User: The target is the mitochondria-eating protein from Braconidae.

Target sequence: MSWRIADSIQSARIREALYILSGPVIDINESNSCQLSNEIELCMRRQLATNGFESGTRDVCLRVMSQLLNTLYDYSCISECKQLRTYALASSRLAWTCLANEPPLVLDTIQPSQMYMEFRRDVHTRHPASPNPEGNRIVGVVWPGLRQGNLQGASLYRAVVLTA

Starting minibinder: GDKAESFELMLKELVKGSSNEDIKKVFADNFKDVKKLPKGNKKVRKELAEVLEGAADVFDSIKDPKTKKMLLAMLLLIFGDYDQ

Here is the predicted structure of the unmutated complex.
């Protein structure tokens, strides 16, 4: 939730700012990315990471909690848990910072193709509760990792995985 | 399977064999890699530490094993991309 919502809010703020500065833009992919448009976006991501941080992360956290409560309305006692709200804010702050980073940091989480991935010590760590703690086949991601730039980037935090 | 089936399998295996201390220990051991980050990632390291500490605090607030599985699901839904 936090990463998807943070990306949505950041992208919307950048799009609105570009609209105010430059007017309507025809939908043009990276080729419309004349050098100036990319430079403006980078400058705006720096503003989001600094002056936009507190308001942006608050907005992310509010949407995360709202979606969680709508999904889990049967667990209303959880909505009163201060620890969960503190965690949601911490998660929103991290997601916002990572997406505004240069280069962006990405989550290394369960992908459909990961059911066939081999364990790699440089980017994964085994959970002791794995079906086979010495196995080399990944059967799940307990906790996502962080990669620099893309999923082939350097590991900043190894994904915690279940092996078989 | 799809993402939902993989998530359920992960939760089943994790709850079956893990204590709260095992989970926290794995996060603490993985956090050592974050300490190796260049100084330019200092904010990321601090905020990741806050996430991990927040997760531990949530996990410590719940005693019931059934709630533990649900709690872990919520922590992963909040942080990860499992809600798609």
């Amino acid at each position: 939730m936090s990463w998807r919502i943070a990306d949505s809010i950041q992208s919307a703020r950048i799009r609105e700012a570009l609209y105010i500065l430059s007017g309507p833009v025809i939908d043009i992919n990276e080729s419309n990315s004349c050098q100036l448009s990319n430079e403006i976006e980078l400058c705006m991501r720096r503003q989001l990471a600094t002056n936009g941080f507190e308001s942006g992360t608050r907005d992310v956290c509010l949407r995360v909690m709202s979606q969680l409560l709508n999904t889990l309305y049967d667990y209303s006692c959880i909505s009163e848990c201060k620890q969960l709200r503190t965690y949601a804010l911490a998660s929103s702050r991290l997601a916002w910072t990572c997406l505004a980073n240069e280069p962006p940091l990405v989550l290394d989480t369960i992908q459909p193709s990961q059911m066939y991935m081999e364990f790699r010590r440089d980017v994964h760590t085994r959970h002791p509760a794995s079906p086979n703690p010495e196995g080399n086949r990944i059967v799940g991601v307990v906790w996502p990792g962080l990669r620099q730039g893309n999923l082939q980037g350097a590991s900043l935090y190894r994904a915690v995985v279940l092996t078989a | 399977g799809d993402k939902a089936e993989s998530f359920e399998l992960m939760l089943k295996e994790l709850v079956k064999g893990s204590s709260n201390e095992d989970i926290k220990k794995v996060f603490a051991d993985n956090f050592k890699d974050v300490k190796k980050l260049p100084k330019g990632n200092k904010k990321v390291r601090k905020e990741l530490a806050e996430v991990l500490e927040g997760a531990a605090d949530v996990f410590d607030s719940i005693k019931d094993p059934k709630t533990k599985k649900m709690l872990l699901a919520m922590l992963l839904l909040i942080f990860g991309d499992y809600d798609q």

Advisor: All structures and binding outcomes here are computed predictions, with nothing measured experimentally.

User: What happens when the binder takes Glu50Gly and Met70Pro together?

Advisor: Predicted affinity rises, and this variant becomes the reference. In helix 3, Glu50 gives up its salt bridge with target Arg93, and the glycine only grazes Ala90, but binder Glu47 takes over the bridge. In helix 4, position 70 moves from target Tyr75 to Asp74. Binder Val44 and Leu71 also gain packing against target Cys98 and Cys77, respectively. Neither mutation can be credited alone.

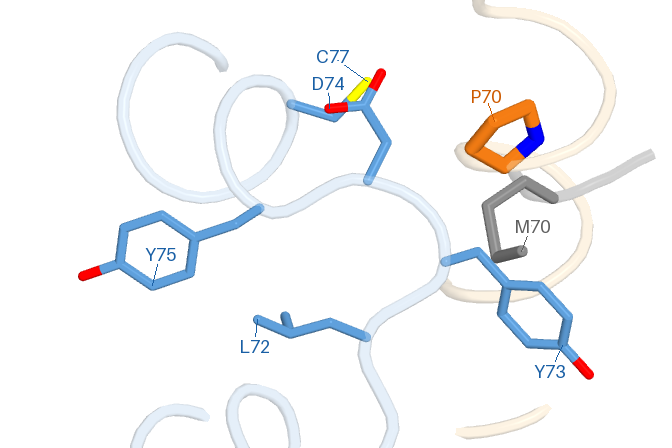
Met70Pro near target Asp74 and Tyr75, with the old side chain gray, the new one orange and target residues blue. Dashes in these pictures mark polar contacts in a single prediction; the text counts only contacts that most of the models share.

User: What about Thr67Glu in helix 4?

Advisor: It is predicted to bind worse than the reference. Thr67 packs against target Cys77, whereas glutamate finds no lasting partner. A long, charged side chain probably makes a poor substitute in this small contact.

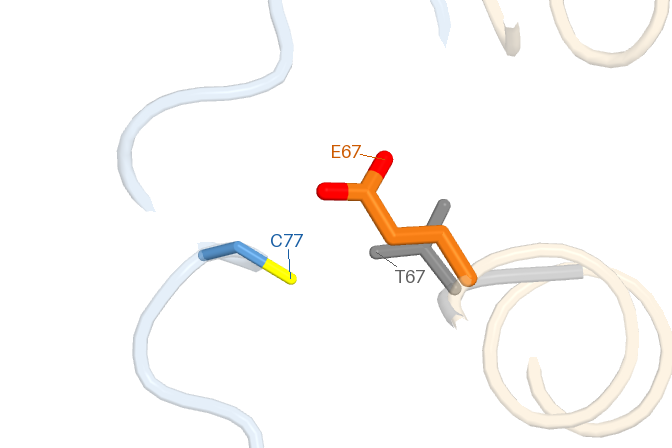
Thr67Glu beside target Cys77.

User: And Met74Arg, further along that helix?

Advisor: Predicted affinity falls. Met74 lies against target Leu68, Cys77, Ile78 and Leu84. Arginine keeps most of these and reaches Leu72 and Tyr75, but it brings a charge into a largely hydrophobic patch with no salt bridge to compensate. That likely outweighs the extra reach.

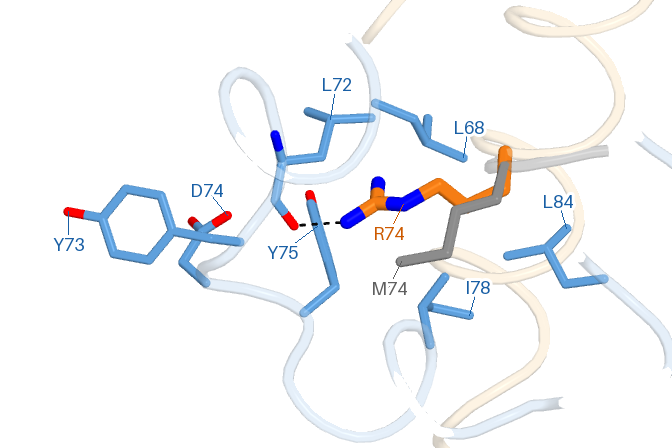
Met74Arg among target Leu68, Leu72, Tyr75, Ile78 and Leu84.

User: How does Leu52Asp fare?

Advisor: The mutation is computed to be unfavorable. Leu52, in helix 3, rests on the ring of target Tyr157, which the shorter aspartate hardly reaches. Losing nonpolar cover for the ring, and placing a carboxylate beside it, plausibly explains the cost.

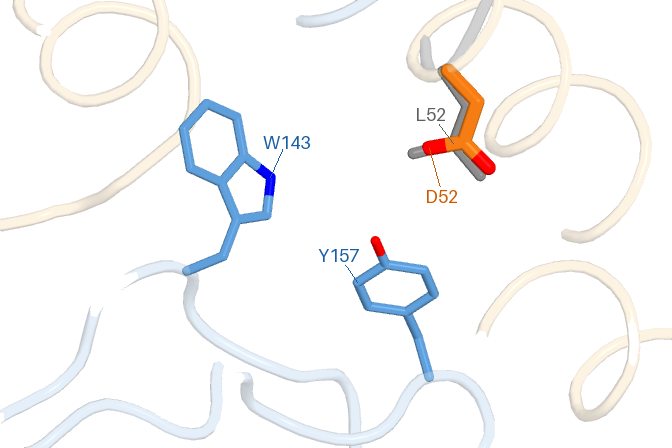
Leu52Asp near target Trp143 and Tyr157.

User: What does Phe79Ser do?

Advisor: It is predicted to destabilize the complex. Phe79, at the end of helix 4, packs against target Leu94, Trp143 and Pro144. Serine still touches Trp143 and makes hydrogen bonds to Tyr87 and Ser91, but these apparently cannot replace the ring's hydrophobic bulk.

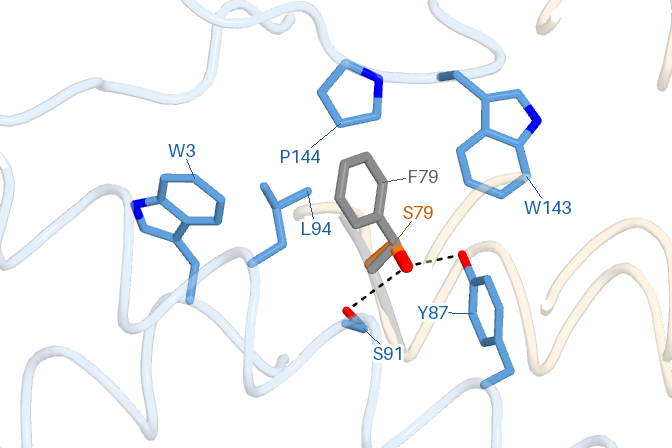
Phe79Ser with target Tyr87, Ser91, Leu94, Trp143 and Pro144.

User: How about Glu47Gln?

Advisor: This variant is predicted to bind worse. Glutamine keeps the packing against target Leu94 and Thr97 and adds a hydrogen bond to Thr97, but loses both the packing and the salt bridge with Arg93. The two side chains are nearly the same size, which suggests that the charge matters. With glycine at binder position 50, no acid remains there to take over.

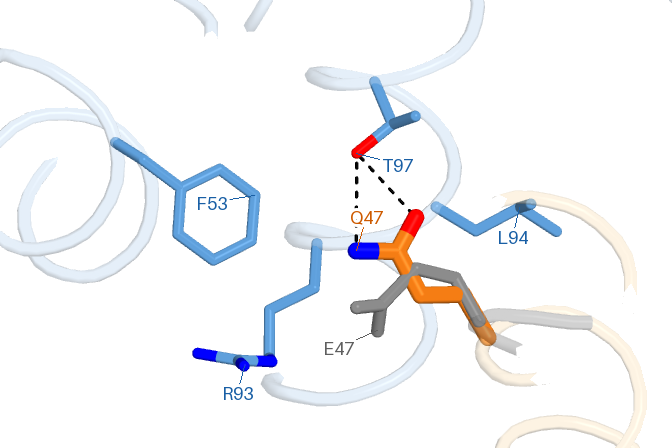
Glu47Gln beside target Arg93, Leu94 and Thr97.

User: What comes of Leu14Ala in helix 1?

Advisor: Predicted affinity drops. Leu14 touches both His127 and Val142 on the target, while alanine retains only Val142. A methyl group seems too short to span the two.

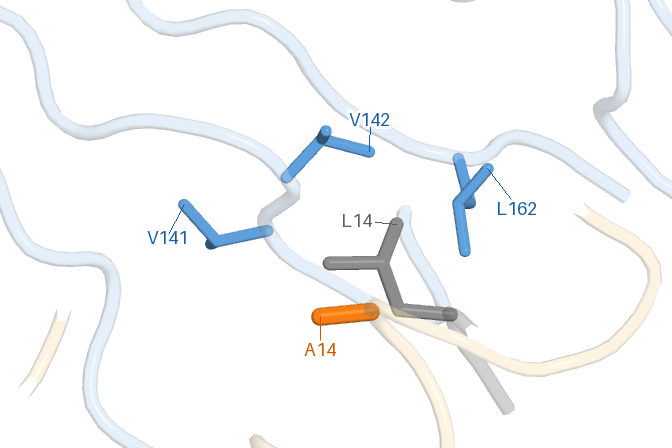
Leu14Ala near target Val141, Val142 and Leu162, with the old binder laid onto the new pose.

User: And Met10Asn combined with Gly80Phe?

Advisor: The pair is computed to be unfavorable. Met10, in helix 1, covers target Val141, Val142 and Leu162, and the polar asparagine holds none of them. In the loop after helix 4, Phe80 gains packing against target Leu107, Thr109 and Pro144, but Gly80's backbone hydrogen bond with target Met1 disappears. Either loss could be responsible.

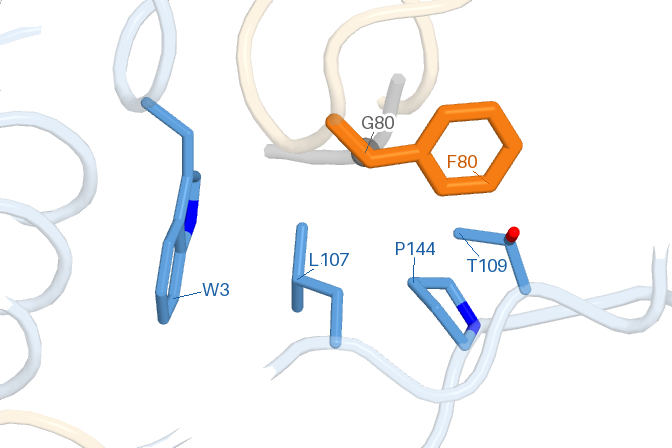
Gly80Phe with target Trp3, Leu107, Thr109 and Pro144.

User: What about Met74Lys with Leu75Lys?

Advisor: Predicted affinity falls sharply, and the binder can no longer be placed on the target with confidence. In the reference, Met74 occupies the hydrophobic patch around target Leu68, while Leu75 packs against target Tyr87 and hydrogen-bonds to it through the backbone. Two adjacent charges probably suit this surface badly, though there are no reliable new contacts to confirm that.

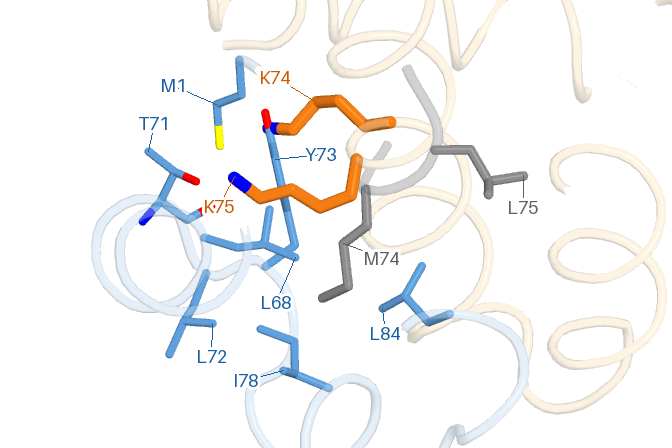
Met74Lys and Leu75Lys near target Leu68, Leu72, Ile78 and Leu84, with the variant laid onto the earlier design's pose.

User: How do Lys43Leu and Gly54Arg fare in helix 3?

Advisor: Predicted affinity is essentially unchanged, so the reference stays. Leu43 removes a positive charge close to target Arg93 and keeps the contact with Thr97, but loses Phe53. Gly54 only brushes target Tyr87, whereas Arg54 packs against Thr86, Tyr87 and Ala90. The effects may cancel, or each may be small.

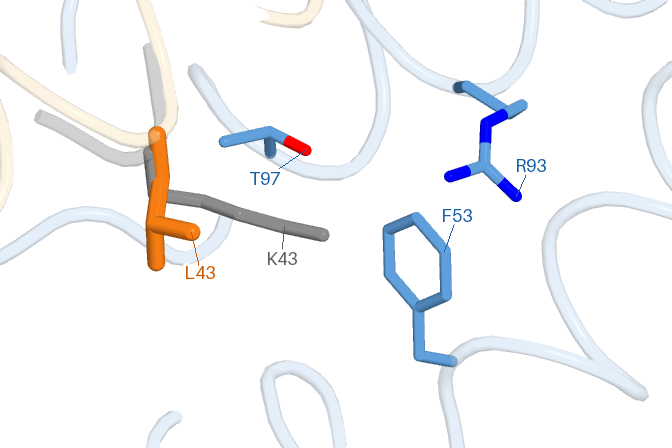
Lys43Leu near target Phe53, Arg93 and Thr97.

User: What happens with Leu71Trp and Leu76Glu?

Advisor: Together they are predicted to destabilize the complex. Leu71 packs against target Cys77 and Cys81, but the bulkier tryptophan settles on nothing. Leu76 lies against target Trp143, while glutamate only skims Met1, Leu68 and Thr71. Helix 4 thus loses nonpolar packing at both positions, and the cost cannot be divided between them.

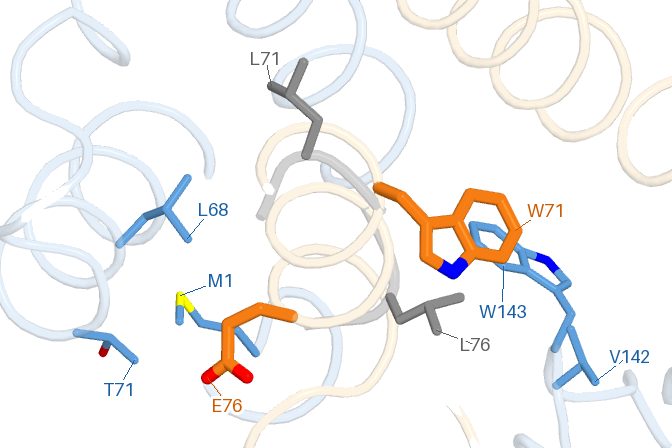
Leu76Glu and Leu71Trp with target Met1, Leu68, Thr71 and Trp143, the old binder laid onto the new pose.

User: And Leu75Arg with Phe79Tyr?

Advisor: The variant is predicted to bind worse, and its pose shifts. Position 75 leaves target Tyr87, with the arginine hydrogen-bonding to the backbone of Val141 and Val142 instead. Tyr79 keeps target Pro144 and gains Thr109, but loses Leu94 and Trp143. The added polar groups may pull helix 4 out of its hydrophobic seat, although neither mutation is isolated here.

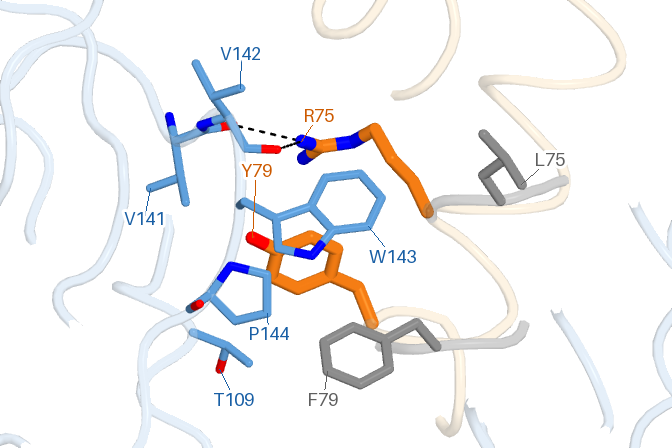
Phe79Tyr and Leu75Arg near target Thr109, Val141, Val142, Trp143 and Pro144, with the old binder laid onto the new pose.

User: What does Ser18His do in the loop after helix 1?

Advisor: It lowers predicted affinity. Ser18 lightly touches target His127 and Ala129, and histidine packs more fully against Ala129. Elsewhere, binder Val44 and Ala73 lose contacts and Pro70 gains one, but these changes offer no clear explanation.

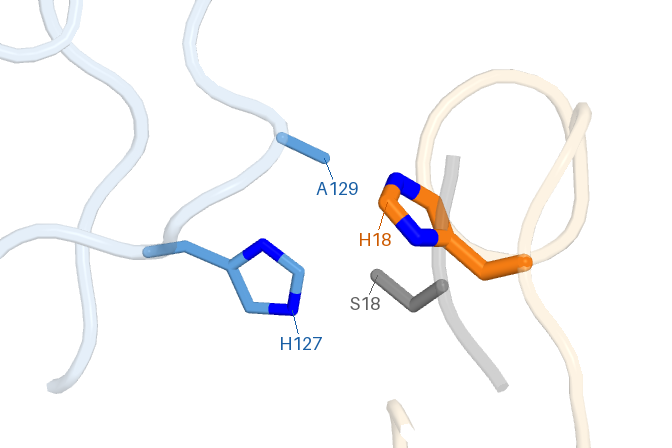
Ser18His beside target His127 and Ala129.

User: How about Met10Val?

Advisor: This mutation is predicted to stabilize the complex, and the variant becomes the reference. Valine keeps target Val142 and Leu162 and trades Val141 for Gly140. Binder Leu9, Glu13 and Phe27 gain packing against target Val139, Leu162 and Val142, respectively. A compact hydrophobic side chain may let helix 1 settle closer to the target's strands. Asparagine is also compact, but it is polar and made no steady contact here.

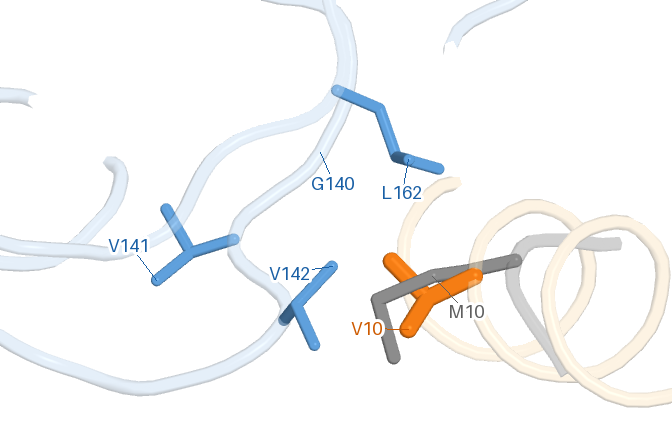
Met10Val with target Gly140, Val141, Val142 and Leu162.

User: What about Val34Leu with Asp83Gln?

Advisor: Against the new reference, predicted affinity falls. Val34, in the loop after helix 2, packs against target Leu156 and Tyr157, which leucine only grazes despite being larger. Near the binder's C-terminus, Asp83 contacts target Met1 and forms a salt bridge with Arg4. Gln83 has only a backbone hydrogen bond to Arg4, although binder Asp81 picks up the bridge. Either site could account for the decline.

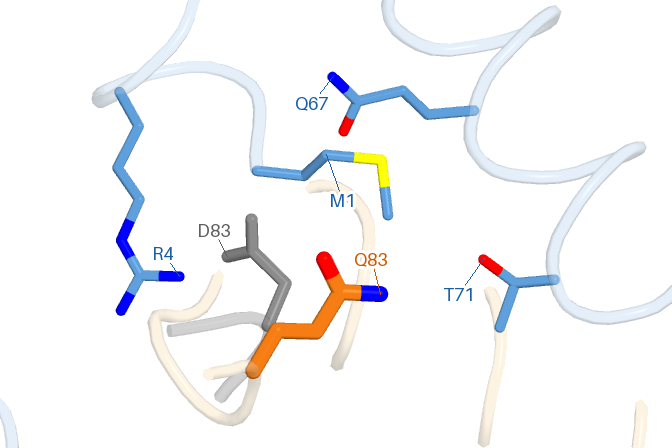
Asp83Gln near target Met1 and Arg4.

User: Which design is best overall?

Advisor: The one carrying Glu50Gly, Met70Pro and Met10Val. It is predicted to bind better than the starting design, and its interface is modelled with confidence.

Final sequence: GDKAESFELVLKELVKGSSNEDIKKVFADNFKDVKKLPKGNKKVRKELAGVLEGAADVFDSIKDPKTKKPLLAMLLLIFGDYDQ

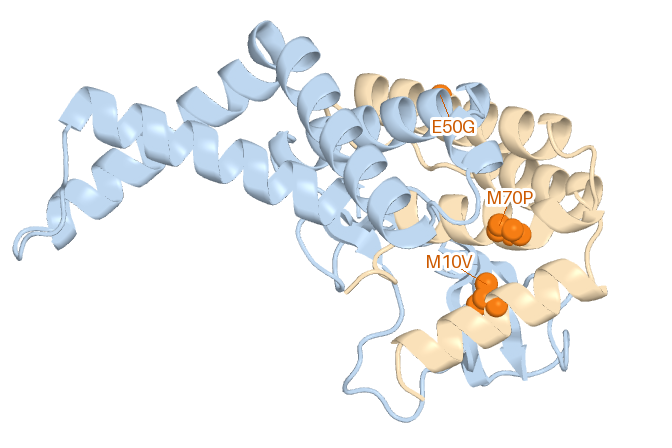
The final complex, with the target pale blue, the binder pale orange and side chains that differ from the start shown as orange spheres.

User: What does this target want from a binder?

Advisor: The predictions favor well-fitted hydrophobic side chains across most of the interface. Binder Val10 and Leu14 cover the area around target Val142, Leu52 rests on target Tyr157, Met74 fills the patch around target Ile78 and Leu84, and Phe79 sits against target Leu94, Trp143 and Pro144. Binder Val34, Leu75 and Gly80 also look worth keeping, though they were changed only in pairs.

Among polar contacts, the predictions favor an acid at binder position 47 facing target Arg93, and threonine over glutamate at 67. The final model also pairs binder Asp33 and Asp83 with target Arg158 and Arg4.

They disfavor charges in the hydrophobic patches, especially along helix 4, and shrinking Leu14 to alanine or Phe79 to serine. Extra contacts alone are no guarantee: Arg74, Ser79 and His18 each make new ones in the binder's interface, yet all lower predicted affinity.